Designing a minibinder for a Clostridium tetratricopeptide repeat protein

The target, a Clostridium tetratricopeptide repeat protein or possibly one domain of it: MEKLILDNELSKVIHDLMHESNKEYNEGKYDKVIEILKKAWLKLPNPKENYSESYHLAQSICEAYILINNFEEAKKWSNEFSRCATFRIDSGERYFLAAKVLFGLERFDMAQKYFAVANKMSDGRCFEDEDDKYINFFKKSIIKD

The starting binder, 63 residues long: MSVLEQLRLAGLHPAAYRARIRKRKSDGEEEPYYILYFRDEDGDETEHTITDEALRAAAARAQ

The site on the target takes in the helix residues His15, Met18, His19, Asn22, Tyr25, Asn26, Ser52, Glu53, His56, Gln59, Ser60 and Asp132, along with Lys3, Ile5, Arg88 and Asp129 in loops. All structures and effects on binding here are computed predictions, not measurements.

Each step edits the best design so far, called the reference, and is compared with it. The first reference is the starting binder, which has no reliably predicted position on the target.

1. What happens with A19I and R20H in the binder's first strand, plus E45R in its third? The design ranks lower. Neither version settles on the target, so there are no dependable contacts to explain the difference.

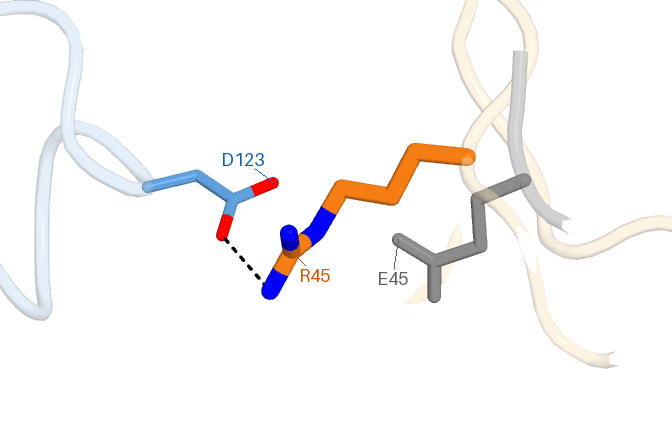
E45R near target Asp123, with the old binder overlaid on the new pose; in close-ups, old side chains are gray, new ones orange and target residues blue. Dashes in these pictures mark polar contacts in a single prediction; only those that persist from model to model count as bonds in the text.

2. Does R18K, trading one positive side chain for another in the first strand, matter? Predicted binding is greatly improved, and this becomes the reference. The binder now has a defined pose, in which Lys18 hydrogen-bonds to target His56 and Gln59 and rests against His56. Arginine can also donate hydrogen bonds, so these contacts do not explain why the swap helps so much.

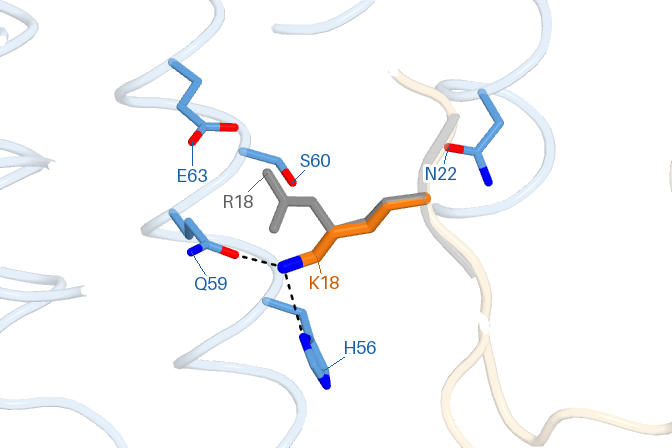
R18K with target Asn22, His56, Gln59, Ser60 and Glu63.

3. How does R39Y in the second strand fare? It ranks far lower. Arg39 only grazes target Ser52 and Glu53, yet with tyrosine the pose becomes uncertain. A positive charge near the acidic Glu53 may matter more than such light contact suggests.

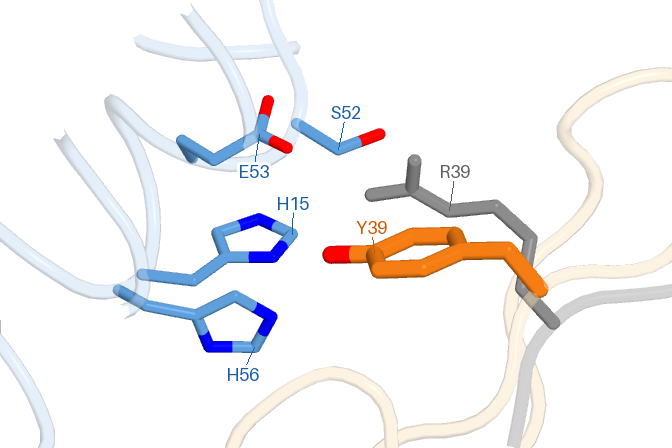
R39Y with target His15, Ser52, Glu53 and His56.

4. What about Y17I, R22K and D44Y together? Predicted binding is sharply reduced, and no reliable pose remains. In the reference, Tyr17 lies against target Asn22 and makes a backbone hydrogen bond to it, Arg22 forms a salt bridge with target Asp129, and Asp44 forms another with target Lys3. Any of the three edits could be responsible.

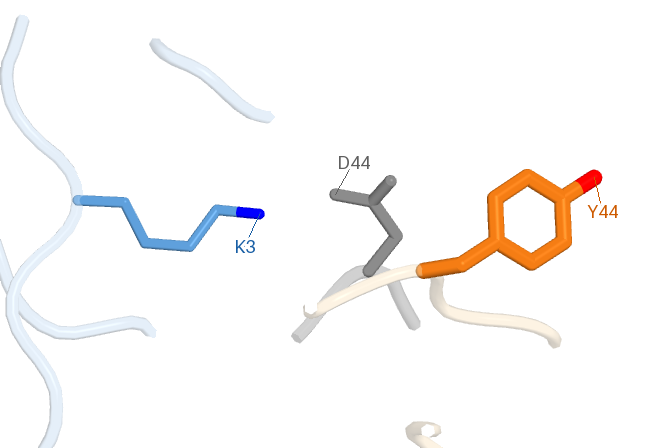
D44Y overlaid on the earlier pose, with target Lys3.

5. What does P32H do in the second strand? The design ranks higher and becomes the reference. Pro32 has no lasting contact with the target, whereas His32 leans on target Asn26 and hydrogen-bonds to it. The gain plausibly comes from offering that amide a polar partner, which proline's hydrocarbon side chain cannot be.

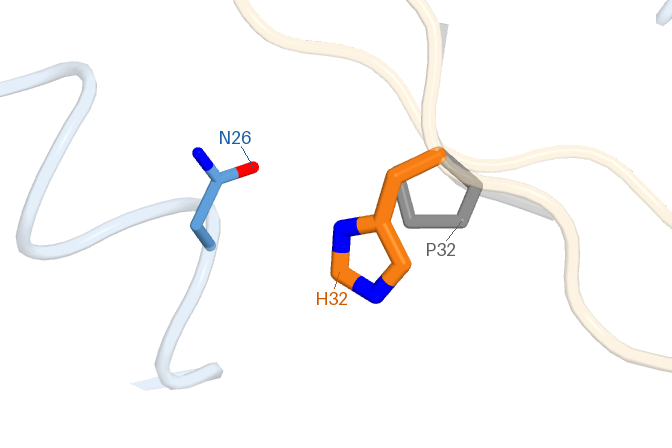
P32H with target Asn26.

6. And A15N, in the first strand? Predicted binding is much reduced. Ala15 makes a backbone hydrogen bond to target His15, and with asparagine the binder has no dependable placement. Asparagine could in principle keep that bond, so its size or backbone preferences may be the trouble.

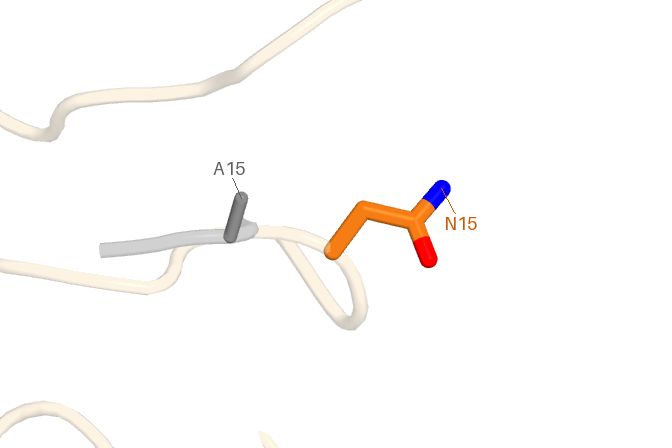
A15N overlaid on the earlier pose, with no target residue near enough to draw.

7. Where do the hydrophobic edits Y33F, D44L and E45I lead? The variant ranks far lower and has no settled pose. In the reference, Tyr33 touches target Asp129, Asp44 pairs with target Lys3, and Glu45 bonds to target His56 and Arg88. Removing two acids that face positive charges is a likely cost, though neither edit is tested alone.

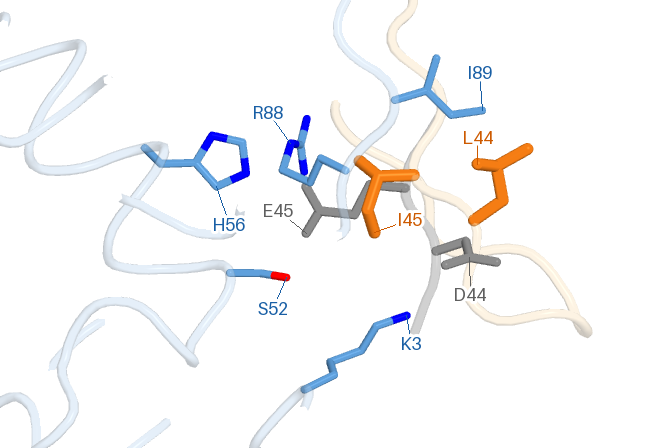
E45I and D44L overlaid on the earlier pose, with target Lys3, Ser52, His56, Arg88 and Ile89.

8. How do A16F, K18R and R20F work out along the first strand? Predicted binding is improved, and all three carry forward into the new reference. Where Ala16 just brushes target His15 and Met18, Phe16 fits against both, as well as His19 and His56. The restored Arg18 keeps lysine's contacts and adds a hydrogen bond to target Ser60. Phe20 gives up a salt bridge with target Glu63 and only skims Tyr25. Elsewhere, Tyr17 gains a backbone bond to target His19, while Ala19 loses its packing on target Tyr25 and Tyr34 its bond to target Asn26. The broad aromatic contact is an appealing explanation, but the credit belongs to the set.

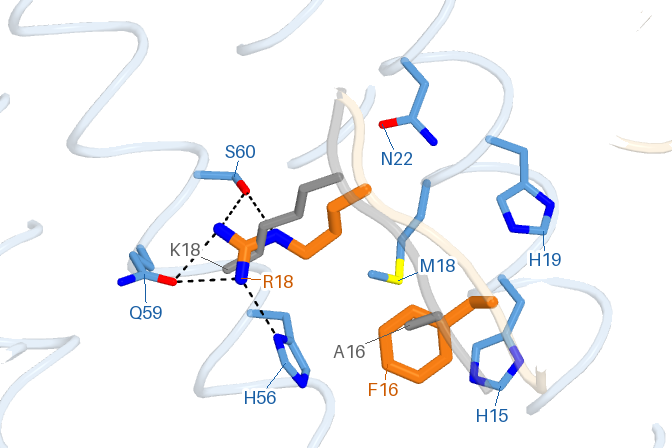
K18R and A16F with target His15, Met18, His19, Asn22, His56, Gln59 and Ser60.

9. What if R18F adds another ring to that strand? The design ranks much lower. Phe18 meets target Met18 but cannot make arginine's hydrogen bonds to target His56, Gln59 and Ser60. The pose shifts, costing Tyr17 its packing on target Asn22 and His32 its bond to target Asn26. This spot appears to need a long hydrogen-bond donor.

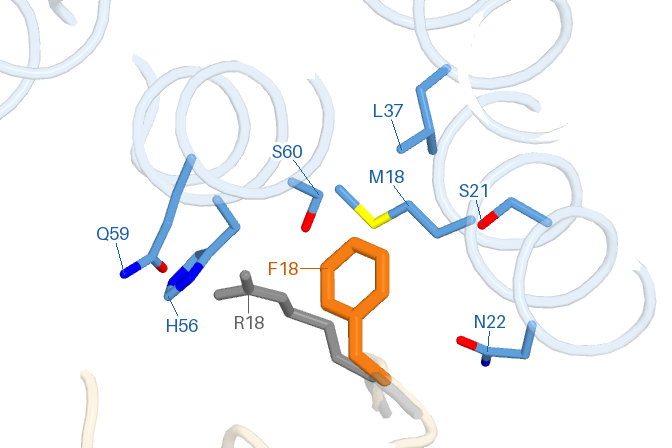
R18F with target Met18, Ser21, Asn22, Leu37, His56, Gln59 and Ser60.

10. What comes of R22Y and H32K, with E41K in a loop? Predicted binding is greatly reduced, leaving the pose unresolved. The edits replace Arg22, the partner of target Asp129, and His32, the partner of target Asn26, while Glu41 has only a faint contact with target Ile5. The first two look more costly, but their effects cannot be separated.

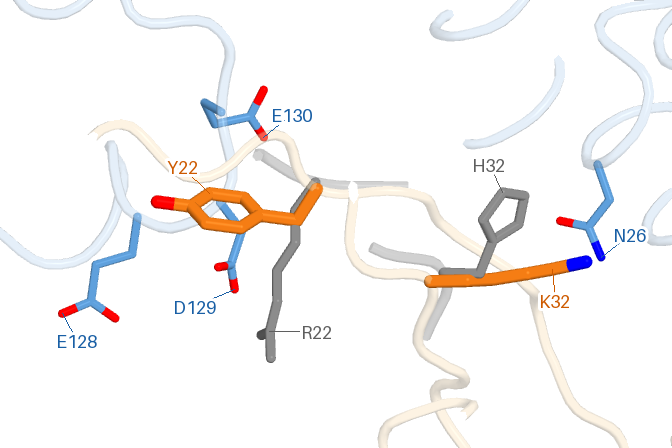
R22Y and H32K overlaid on the earlier pose, with target Asn26, Glu128, Asp129 and Glu130.

11. How about three neighbors, A19P, F20R and I21R? This version ranks lower. Arg20 forms a salt bridge with target Glu130, and Arg21 keeps isoleucine's contact with target Tyr25 while bonding to Tyr30. Pro19 touches target Asn22 and Tyr25 but, lacking an amide hydrogen, loses alanine's backbone bond to Asn22. Arg18 also lets go of target His56, and His32 loses its bond to target Asn26. The new contacts apparently fail to repay the losses.

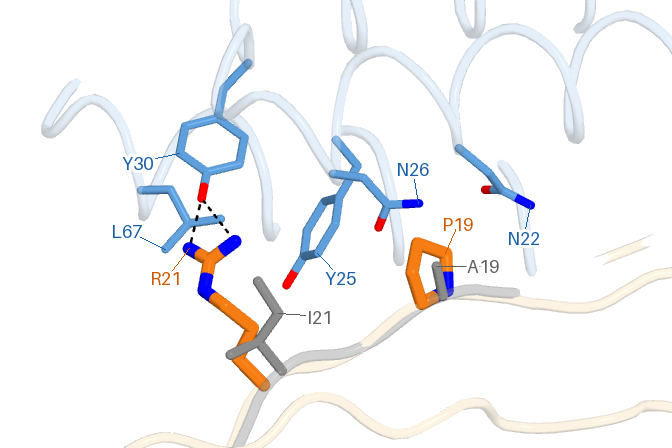
I21R and A19P with target Asn22, Tyr25, Asn26, Tyr30 and Leu67.

12. What is the effect of K23H, Y34Q and E41I? The design ranks far lower, with no trustworthy pose. Lys23, Tyr34 and Glu41 are only in marginal contact with target Asp132, Asn26 and Ile5, respectively, which does little to explain so large a drop.

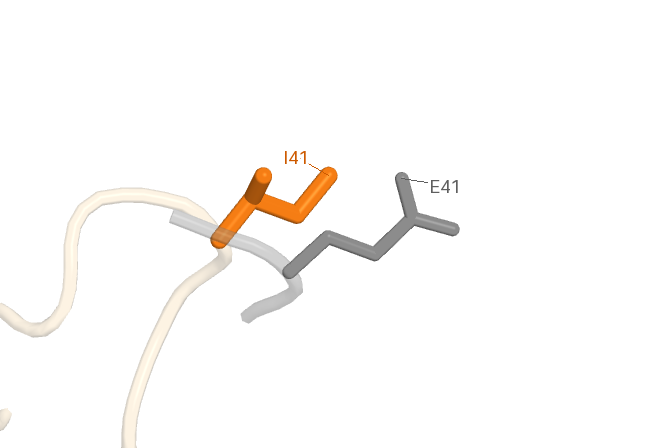
E41I overlaid on the earlier pose, with no target residue near enough to draw.

13. How does R39Y behave when joined by E45N and E47V in the third strand? Predicted binding is heavily reduced, and the binder is no longer placed reliably. In this reference, Arg39 has a salt bridge to target Glu53, and Glu45 has one to target Arg88 plus a hydrogen bond to His56. Glu47 has no persistent contact. Losing both charge pairs is a plausible cause, and R39Y alone was already costly in step 3.

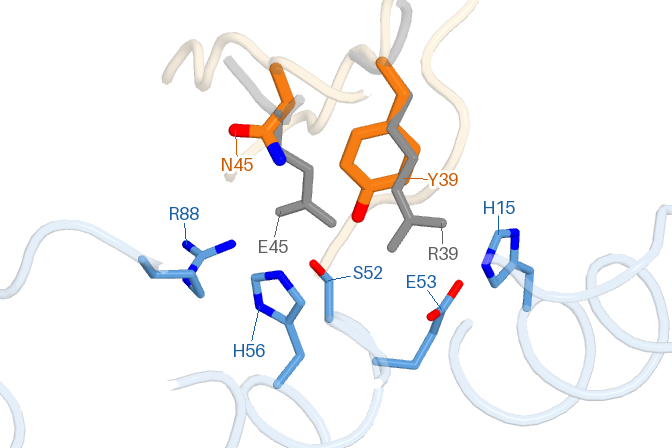
R39Y and E45N overlaid on the earlier pose, with target His15, Ser52, Glu53, His56 and Arg88.

14. What does R22T do on its own? It ranks far lower, and the pose becomes uncertain. Threonine is short and neutral, so it cannot reproduce Arg22's packing and salt bridge with target Asp129. Lysine and tyrosine here also belonged to much weaker-ranking sets, suggesting that arginine's combination of reach and charge matters.

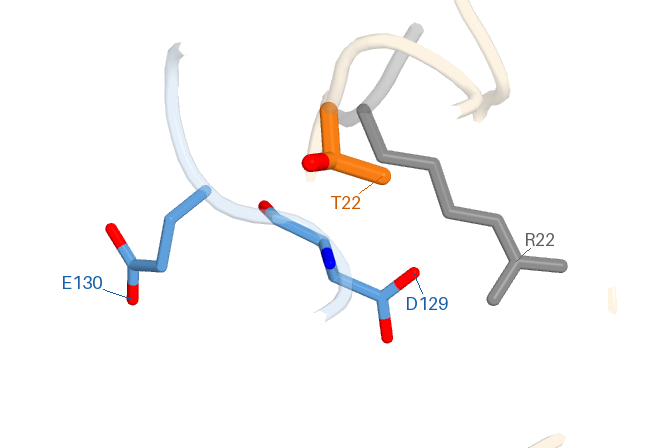
R22T overlaid on the earlier pose, with target Asp129 and Glu130.

15. How is Y37T received in the second strand? Predicted binding is reduced. Tyr37 sits against target His56, which threonine hardly reaches. Although Glu47 gains a salt bridge with target Arg88, Arg18 loses its hold on His56 and His32 its bond to target Asn26. The tyrosine ring may help keep the neighboring contacts aligned.

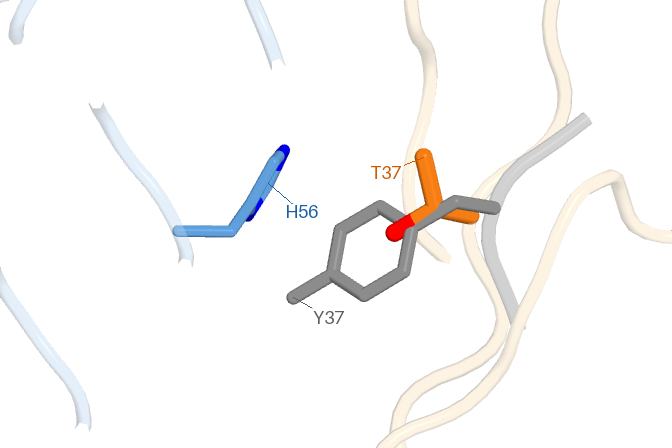
Y37T with target His56.

16. Does I21V, one carbon shorter, make a difference? Predicted binding is essentially unchanged, so the reference keeps isoleucine. Both side chains lie against target Tyr25, and Val21 adds a backbone hydrogen bond to it. Either branched hydrophobic residue seems to suit this ring.

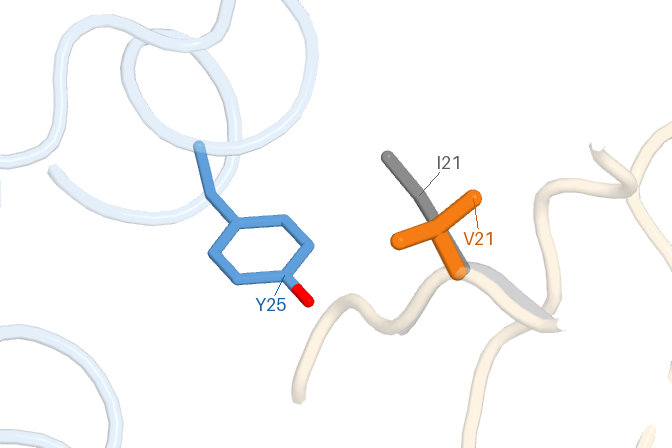
I21V with target Tyr25.

17. And K23N by itself? The design ranks much lower. Lys23 just reaches target Asp132, while Asn23 has no stable contact; elsewhere, Glu45 gains packing on target His56. These small changes do not account for the drop, though longer-range attraction between lysine and the acidic surface might contribute.

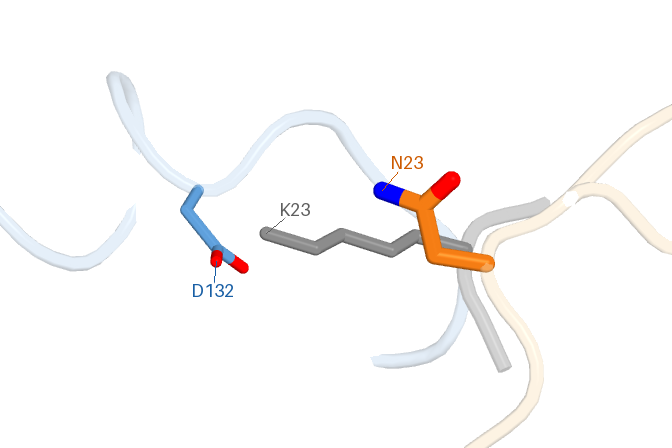
K23N with target Asp132.

18. What follows from Y17M and R18K, with D42N in a loop? Predicted binding is sharply reduced, with no clear pose. In the reference, Tyr17 both packs against and makes backbone bonds to target His19 and Asn22, Arg18 bonds to target His56, Gln59 and Ser60, and Asp42 skirts target Lys3 and Ile5. Since lysine served at position 18 earlier, suspicion falls on losing the tyrosine ring, but no edit is isolated.

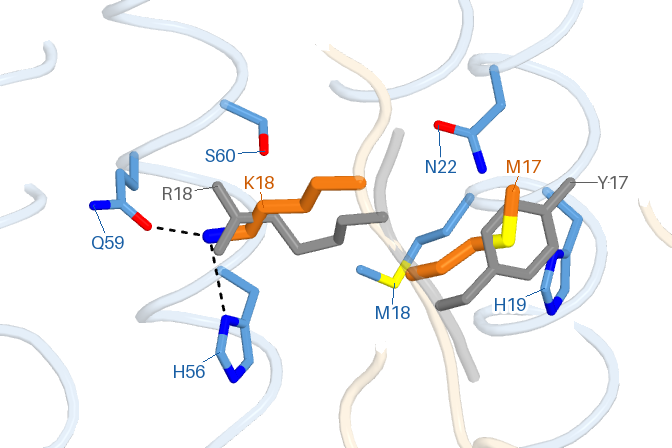
R18K and Y17M with target Met18, His19, Asn22, His56, Gln59 and Ser60.

19. How does the longer side chain of A19M fare? It ranks far lower. Met19 keeps alanine's contacts with target Asn22 and extends to Tyr25 and Asn26, but Tyr17 stops packing on Asn22. Extra bulk may disturb how the strand lies on the helix, which would fit the lower ranks of the sets containing isoleucine or proline here.

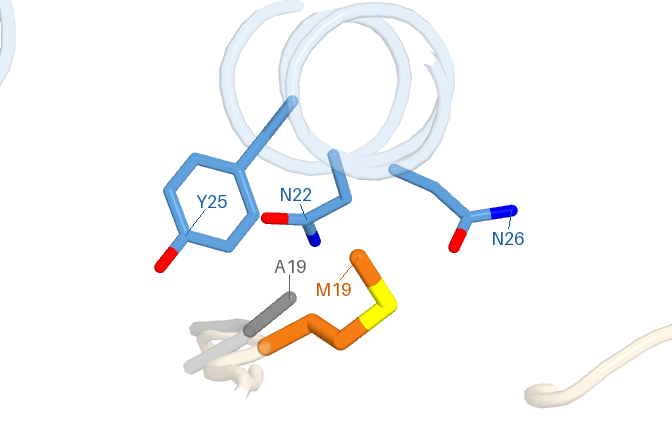
A19M with target Asn22, Tyr25 and Asn26.

The best design overall is the reference from step 8. It ranks far higher than the start and has a confidently predicted interface. Its net edits are A16F, R20F and P32H, with position 18 back at arginine.

Its sequence: MSVLEQLRLAGLHPAFYRAFIRKRKSDGEEEHYYILYFRDEDGDETEHTITDEALRAAAARAQ

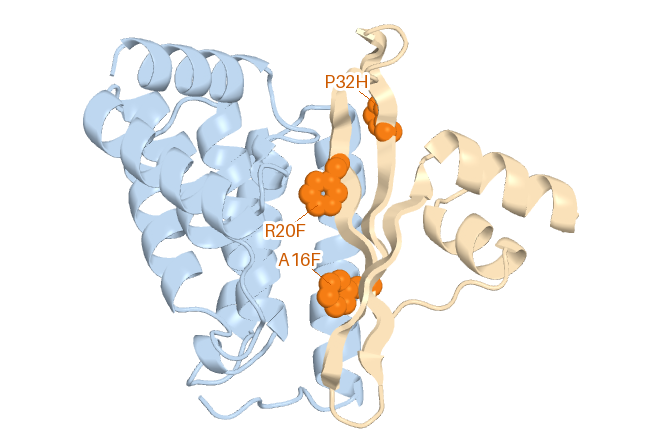
The final complex, with the target pale blue, the binder pale orange and side chains that differ from the start as orange spheres.

What does this target want from a binder? The predictions favor a strand laid along the target helix from His15 to Asn26, held by backbone hydrogen bonds from binder positions 15, 17 and 19. They favor small alanines at 15 and 19, aromatic rings at 16 and 17 (though these are changed only alongside other edits), and isoleucine or valine at 21 against target Tyr25. Around target His56, they favor a long, positive hydrogen-bond donor at binder position 18 and tyrosine at 37, while binder His32 suits target Asn26.

They also favor matching charges around that core: binder Arg22 with target Asp129, Arg39 with Glu53 and, on evidence from combined edits only, Asp44 with Lys3 and Glu45 with Arg88. Binder Lys23 is worth keeping despite its slight contact. The predictions disfavor removing those charges, putting phenylalanine at 18, or enlarging positions 15 and 19, even when the larger side chain touches more of the target.